A nanobody against a ribosome hibernation promoting factor

A lone lysine on a loop stands out among the aromatic and acidic residues of this site on the ribosome hibernation promoting factor from Lentisphaerota. The structures and the binding verdicts drawn from them were all computed, not measured.

Target, possibly a single domain of the protein: MEIIVSGRHFTVTNELKSHVEDKLNAILSDKHLKISSVRVVLSVEKNRSQAEIVVNGKNLSFEADHDAYDMYEAIDKTVLKIEHQLSKRVDKLQDHHKKDSKPVLAEEATEEAAD

Starting nanobody: EVQLVESGGGLVQPGGSLRLSCAASGRTLSRYNMAWFRQAPGQEREFVAGIEGSTGSTLYADSVRGRFTNSRDNSKNTLYLQMNSLRAEDTAVYYCAASFADLRDLEADADYVSYWGQGTLVTVSS

Backbone model:
């Protein structure tokens, strides 16, 4: 898993880079997820900070952003948004694995595509 | 939440010295770039001095370079501005400021400041 952190109007410190990398590694280390890339853009717009995170992998894509006065808060809130999306995806995968080998109604199979 | 409280202002004679303090909350000094601004009557707030939180690197306005020293004490969570060789033109309200923006952006545009202190008055008069 490759995490790329970049800054706009803002110099990303080693402490901050480690902070965001540690948070992302903690939520994305599930062995069943095939994460290929994570892009983090940290920016300052006037007196506010923004963090944007895009996660891509096999059959998955998450993105979120948040702005705050404190860049650490912006990062933490954005990571929480990614974690929430991840939790929903994992729950759906686990629900599919609970089904037995018996055929299920085609409607359930097609409903998964509509979600 | 960032809280900034300045102190140390007062009346001083030309050629005198004064040290301003800015008490900061939490981890503000290490995480934010910190700066001093000042505002004379009828003027815009102007950058005086800045210090990068991560490195301690400093930037000074031309008008104060060589006379003012910006420093910090992380154990007391306090930013200092040592002002030497004071002149009447240094009379102003001095503000402590915090931002994630680079010091050059802060010097160019006070709108990059995220948090301001309430200010402390420095009067240089004979």
């Amino acid at each position: 898993m490759e995490i790329i952190v970049s800054g706009r109007h803002f110099t990303v410190t080693n402490e901050l880079k480690s902070h965001v990398e540690d948070k992302l590694n903690a939520i994305l280390s599930d062995k069943h997820l095939k994460i290929s890339s994570v892009r983090v853009v940290l920016s300052v717009e006037k007196n506010r900070s923004q963090a944007e995170i895009v996660v891509n992998g096999k059959n998955l894509s998450f993105e979120a952003d948040h702005d705050a006065y404190d860049m650490y808060e912006a990062i933490d809130k954005t990571v929480l948004k990614i974690e929430h999306q991840l939790s929903k995806r994992v729950d759906k995968l686990q629900d599919h694995h609970k089904k037995d080998s018996k055929p299920v109604l085609a409607e359930e199979a097609t409903e998964e595509a509509a979600d | 939440e960032v809280q900034l409280v300045e102190s140390g202002g007062g009346l001083v004679q030309p050629g005198g010295s004064l040290r301003l303090s800015c008490a900061a909350s939490g981890r503000t000094l290490s995480r934010y770039n910190m700066a001093w601004f000042r505002q004379a009557p009828g003027q815009e707030r102007e950058f005086v001095a800045g210090i990068e939180g991560s490195t301690g690197s400093t930037l000074y306005a031309d008008s104060v370079r060589g006379r003012f020293t910006n420093s910090r004490d992380n154990s007391k969570n306090t930013l200092y501005l040592q002002m030497n060789s004071l002149r009447a033109e240094d009379t102003a309200v001095y503000y402590c400021a915090a931002s994630f923006a680079d010091l050059r952006d802060l010097e160019a545009d006070a709108d990059y400041v995220s948090y301001w202190g309430q200010g402390t008055l420095v009067t240089v008069s004979s």

Numbering runs sequentially along each chain, without an antibody scheme. Initially the binder's CDR1 met target Glu15 and Tyr72, and its CDR2 rested on target Thr13. CDR3 spanned the target loops carrying Phe10, Lys46 and Tyr69.

Step 1. The substitution Tyr32→Arg replaced a CDR1 ring that only grazed target Asp70. The predicted effect was strongly negative, and the starting design was kept. No reliable pose emerged. Arginine might seem a natural partner for aspartate, but the ring may have helped shape the binder's loops.

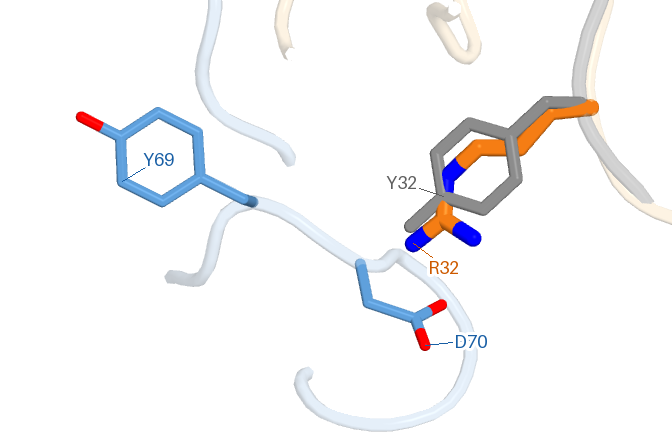
Tyr32→Arg laid onto the earlier pose near target Tyr69 and Asp70, with the old side chain gray, the new one orange and target residues blue. Each close-up shows one of several predicted models, with close polar atoms joined by dashes; the text goes by what most predictions agree on, which may be fewer bonds.

Step 2. In CDR3, Asp102→Tyr changed a residue that lay against target Phe10 and hydrogen-bonded to Thr11, including its backbone. The modelled interface improved, making this the best design so far. The tyrosine gave up those bonds and packed on target His9 and Phe10, while binder Tyr112 lost touch with target Val44. A ring probably suited these aromatic neighbours better than a charge did.

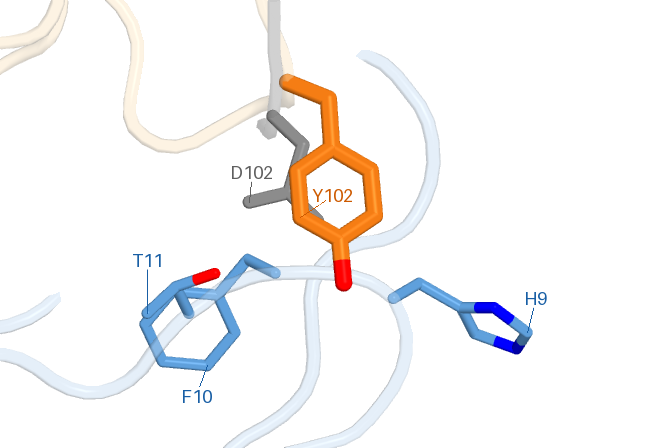
Asp102→Tyr beside target His9, Phe10 and Thr11.

Step 3. Tyr102→Phe removed the hydroxyl from the ring lying on target His9 and Phe10. This was expected to reduce affinity sharply, so tyrosine stayed. The complex could not be modelled with confidence. The hydroxyl apparently mattered, although the contacts did not show why.

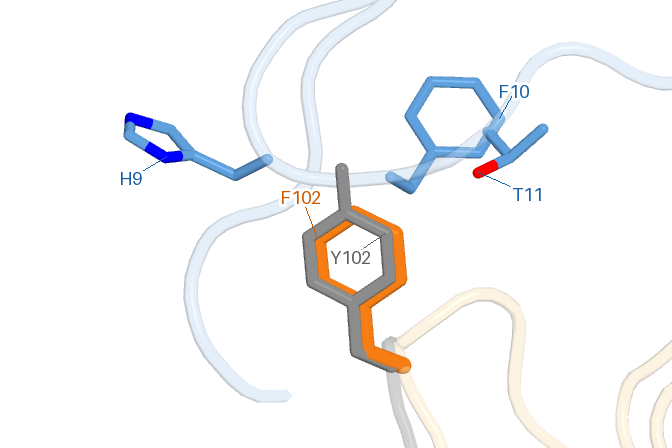
Tyr102→Phe with target His9, Phe10 and Thr11.

Step 4. Arg31→Trp altered a CDR1 residue that formed a salt bridge with target Glu15 and leaned on Tyr72. The variant was inferior by the score and was dropped. Tryptophan retained only the Tyr72 contact. Binder Arg27 switched from target Glu15 to Asp70, which binder Tyr32 and Tyr115 also engaged, and binder Phe100 left target Phe10. Losing a positive charge near this acidic surface may have outweighed the new contacts.

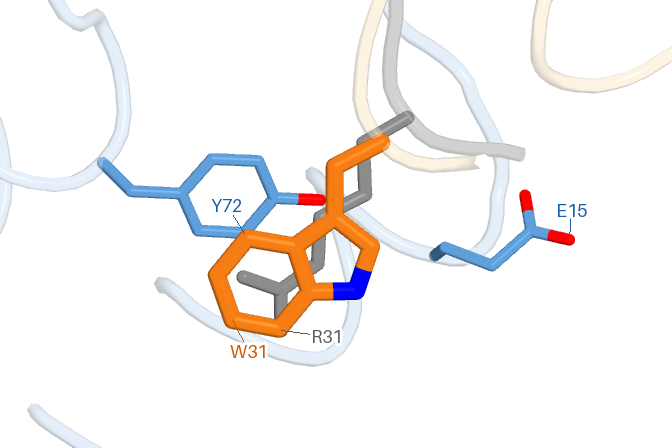
Arg31→Trp near target Glu15 and Tyr72.

Step 5. Ser30→Ile and Tyr112→Leu came together. The CDR1 serine brushed target Glu15, and the CDR3 tyrosine packed against Lys46. The pair was predicted to diminish binding greatly and was discarded. With no trustworthy pose, this step alone could not assign the loss to either substitution.

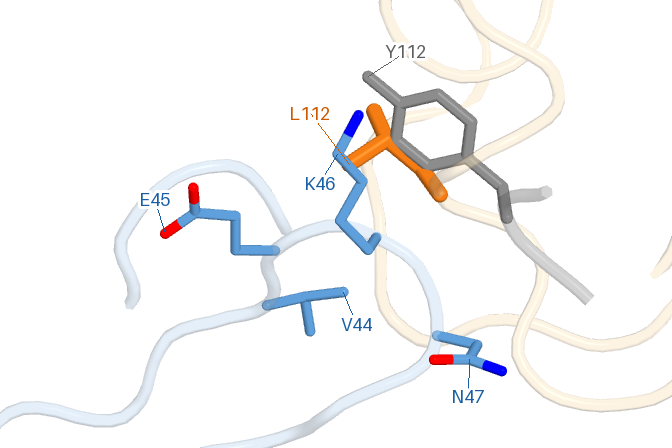
Tyr112→Leu beside target Val44, Glu45, Lys46 and Asn47.

Step 6. Phe100→Leu shrank a CDR3 side chain nestled among target Phe10, Met71 and Tyr72. The modelled interface deteriorated, and phenylalanine was retained. Leucine still reached Phe10 and Met71 and added Val44, but it lost Tyr72. A broad ring probably covered this hydrophobic patch more fully.

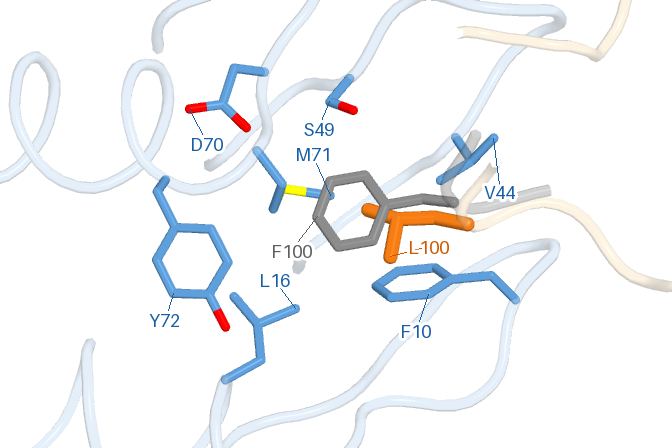
Phe100→Leu amid target residues including Phe10, Val44, Met71 and Tyr72.

Step 7. Tyr112→Leu was tried alone, removing the ring that rested on target Lys46. Its predicted effect was severely negative, leaving the best design so far unchanged. No dependable pose was found, so this substitution could by itself account for step 5. An aromatic face can lie along a lysine's carbon chain and attract its charge, which leucine would mimic poorly.

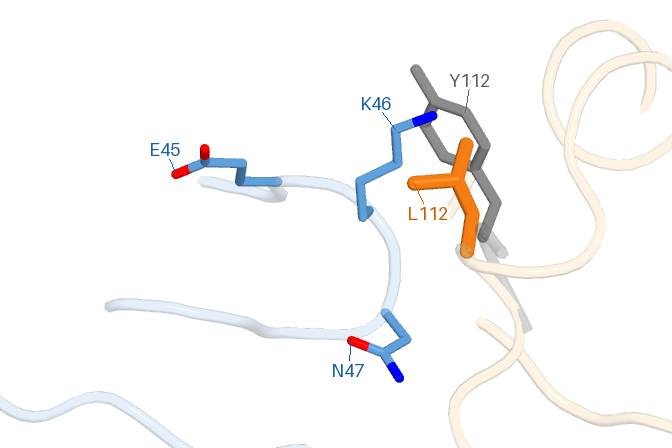
Tyr112→Leu placed on the earlier pose by target Glu45, Lys46 and Asn47.

Step 8. Ser30→Ala, at the fringe of target Glu15, accompanied Tyr102→Ile, at the contact with target His9 and Phe10. By the score the result was far inferior, and neither was kept. The binder's placement became uncertain. Step 3 made the loss of tyrosine a plausible cause, but the alanine was never tested separately.

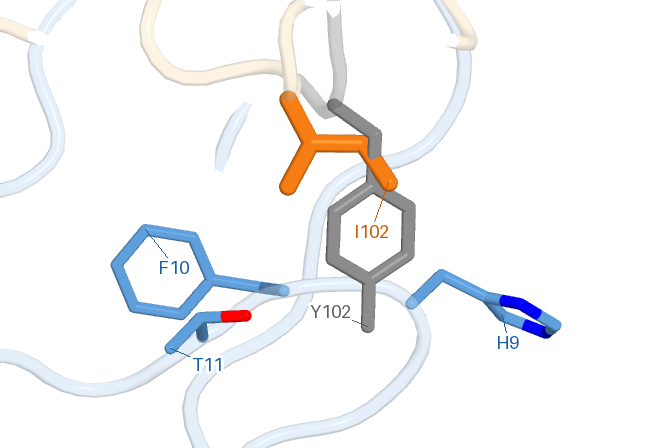
Tyr102→Ile next to target His9, Phe10 and Thr11.

Step 9. Phe100→Leu was combined with Tyr115→Arg in CDR3. The former ring touched target Phe10, Met71 and Tyr72, and the latter touched Tyr69. A steep reduction in affinity was expected, and the pair was set aside. No convincing pose remained. Because leucine alone had cost less, the arginine probably added to the damage, perhaps by removing ring-to-ring packing.

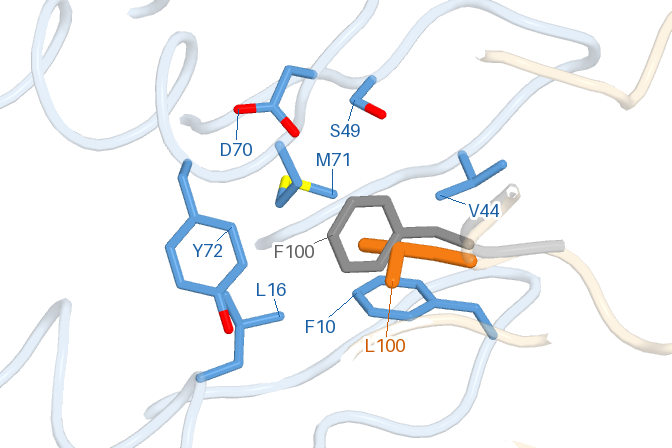
Phe100→Leu facing target residues including Phe10, Val44, Met71 and Tyr72.

Step 10. Thr28→Asp changed a CDR1 residue without a stable target contact, while Asp111→Glu lengthened a CDR3 residue whose backbone hydrogen-bonded to that of target Asn47. Together they were predicted to boost binding, and both were carried forward. Asp28 made no lasting contact either, whereas Glu111 kept the backbone bond and formed a salt bridge with target Lys46. Binder Tyr32 settled onto target Asp70, while binder Arg27 lost target Glu15 and binder Phe100 lost target Phe10. Glutamate's longer reach may have helped, but its salt bridge did not appear consistently in later models, and neither substitution was isolated.

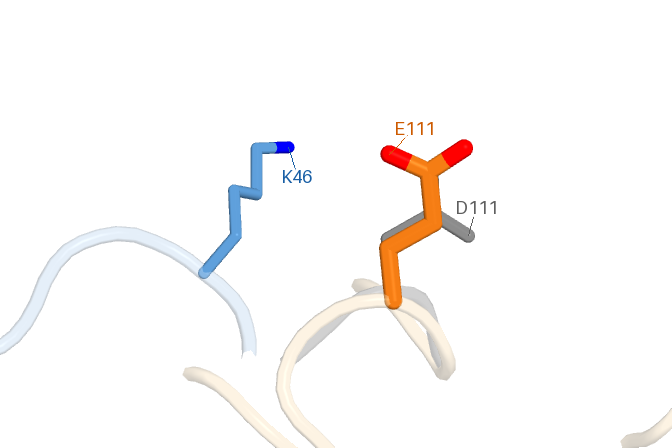
Asp111→Glu near target Lys46.

Step 11. Tyr115→Phe took the hydroxyl from a residue that by then packed on target Asp70 and hydrogen-bonded to it. The variant was superior by the score and became the best design so far. Phenylalanine lost the bond but lay against both target Tyr69 and Asp70. Shedding the hydroxyl may have let the ring settle closer to Tyr69.

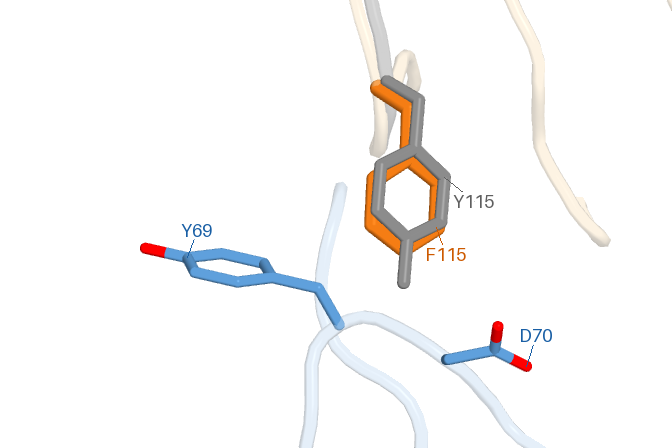
Tyr115→Phe beside target Tyr69 and Asp70.

Step 12. Tyr32→Ser was paired with Tyr102→Phe. Binder Tyr32 now packed on and hydrogen-bonded to target Asp70, while Tyr102 covered target His9, Phe10 and Thr11. The modelled interface deteriorated badly, and both tyrosines stayed. No credible pose resulted. Phenylalanine alone had done the same in step 3, so the serine's share was unknown.

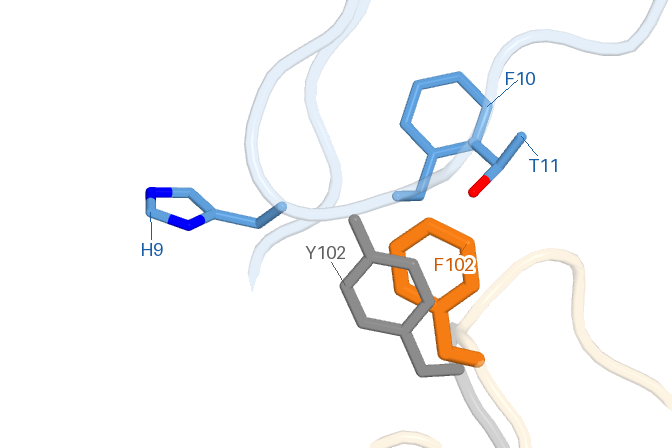
Tyr102→Phe laid onto the earlier pose by target His9, Phe10 and Thr11.

Step 13. Tyr112→Val and Ser114→Thr were both in CDR3. The tyrosine lay on target Lys46, and the serine packed on target Tyr69 and hydrogen-bonded to the backbones of Asn47 and Tyr69. The predicted effect was heavily negative, so neither was adopted. Valine still touched Lys46, and binder Glu111 formed a salt bridge to that lysine. Threonine kept the packing but lost both backbone bonds, and binder Phe115 slipped off target Tyr69. The missing ring, the extra methyl or both could have been responsible.

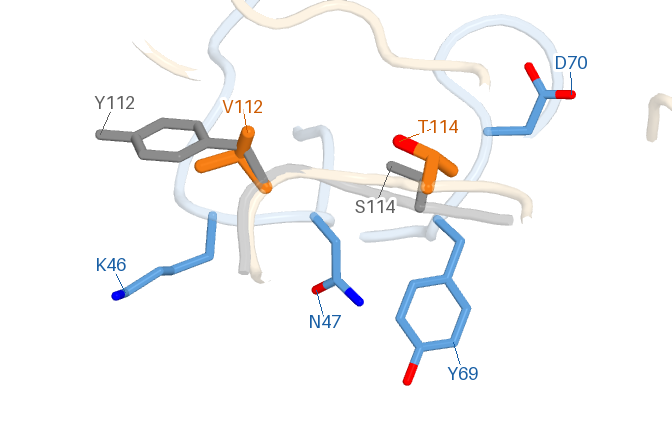
Ser114→Thr and Tyr112→Val with target Lys46, Asn47, Tyr69 and Asp70.

Step 14. Ala101→Ser added a hydroxyl to a CDR3 residue that just skimmed target Val44. This was expected to reduce affinity, and alanine remained. Serine lightly touched Val44 and Lys46, and binder Glu1 came near the like-charged target Glu73. That repulsion or an unpartnered hydroxyl might explain the loss, though the contacts left it unclear.

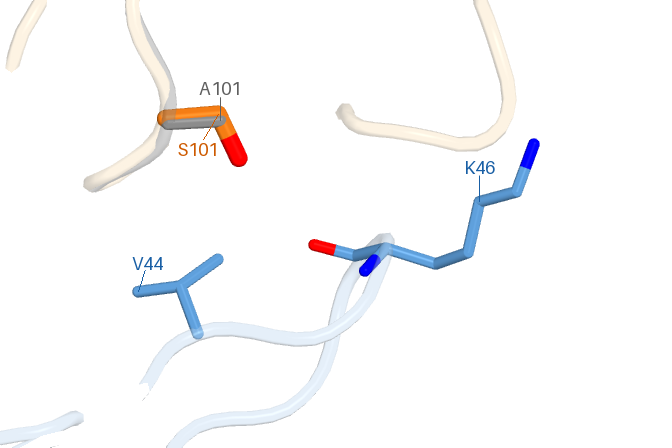
Ala101→Ser near target Val44 and Lys46.

Step 15. Asp109→Trp replaced a CDR3 acid that formed a salt bridge with target Lys46. It was predicted to diminish binding substantially and was not kept. The model gave no secure pose. Removing the lysine's charge partner while adding bulk was the likely cause.

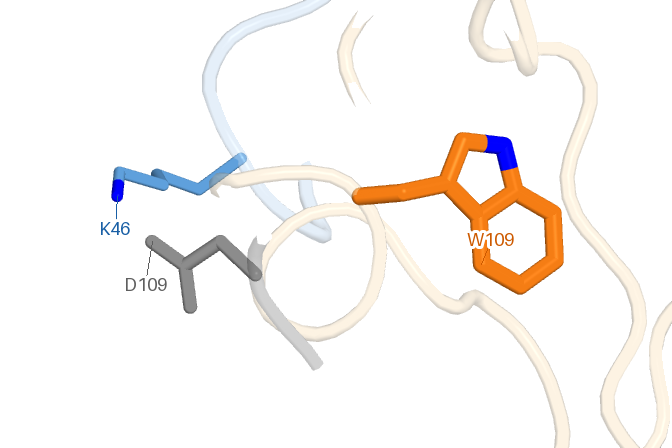
Asp109→Trp placed on the earlier pose beside target Lys46.

Step 16. Arg31→Phe, at the contact with target Tyr72, was joined by Phe115→Tyr, at the contact with target Tyr69 and Asp70. The combination was much inferior by the score and was rejected. Phe31 packed on target Glu15 and Tyr72, while Tyr115 regained its hydrogen bond to Asp70 but lost Tyr69. Steps 4 and 11 suggested that both substitutions contributed.

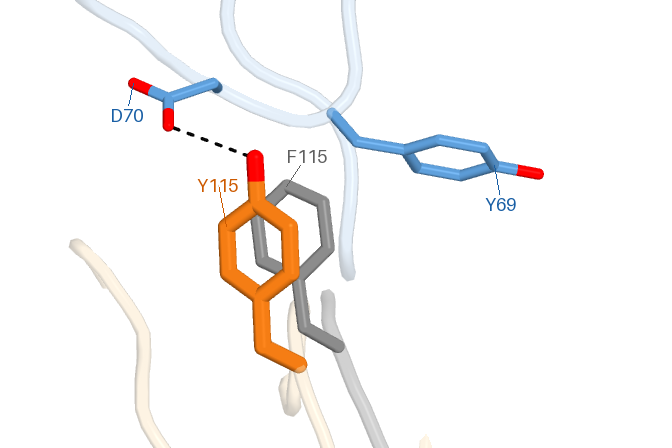
Phe115→Tyr next to target Tyr69 and Asp70.

The best design overall came from step 11, carrying Thr28→Asp, Asp102→Tyr, Asp111→Glu and Tyr115→Phe. Its interface was confidently modelled and far superior to the starting one by the score.

Final nanobody: EVQLVESGGGLVQPGGSLRLSCAASGRDLSRYNMAWFRQAPGQEREFVAGIEGSTGSTLYADSVRGRFTNSRDNSKNTLYLQMNSLRAEDTAVYYCAASFAYLRDLEADAEYVSFWGQGTLVTVSS

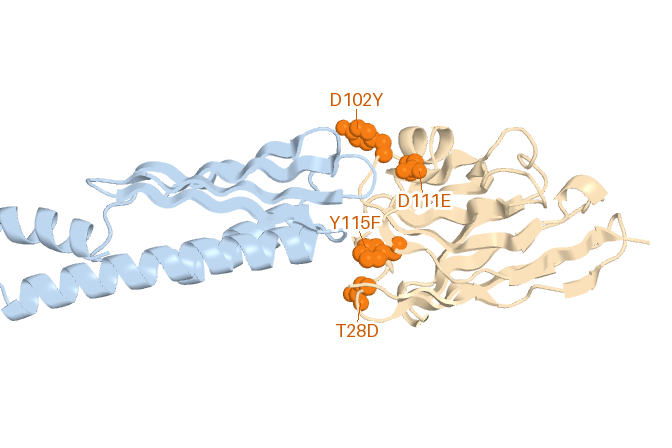
The whole final complex, with the target pale blue, the binder pale orange and side chains that differ from the start shown as orange spheres.

For this target, the predictions favor aromatic side chains at several binder positions. These are Phe100 against target Met71 and Tyr72, Tyr102 across target His9, Phe10 and Thr11, and Phe115 against target Tyr69 and Asp70. The hydroxyl is preferred at binder position 102 but not at 115. Target Lys46 is best met by both an acid and a ring, supplied by binder Asp109 and Tyr112.

Around these, the models favor keeping binder Arg31 on target Tyr72, and binder Tyr32 on target Asp70, where binder Arg27 adds a salt bridge. Binder Glu111 and Ser114 provide hydrogen bonds to the target backbone. The predictions argue against trading the interface rings for aliphatic or charged side chains, putting bulky aromatics at binder positions 31 or 109, or adding a hydroxyl at binder position 101.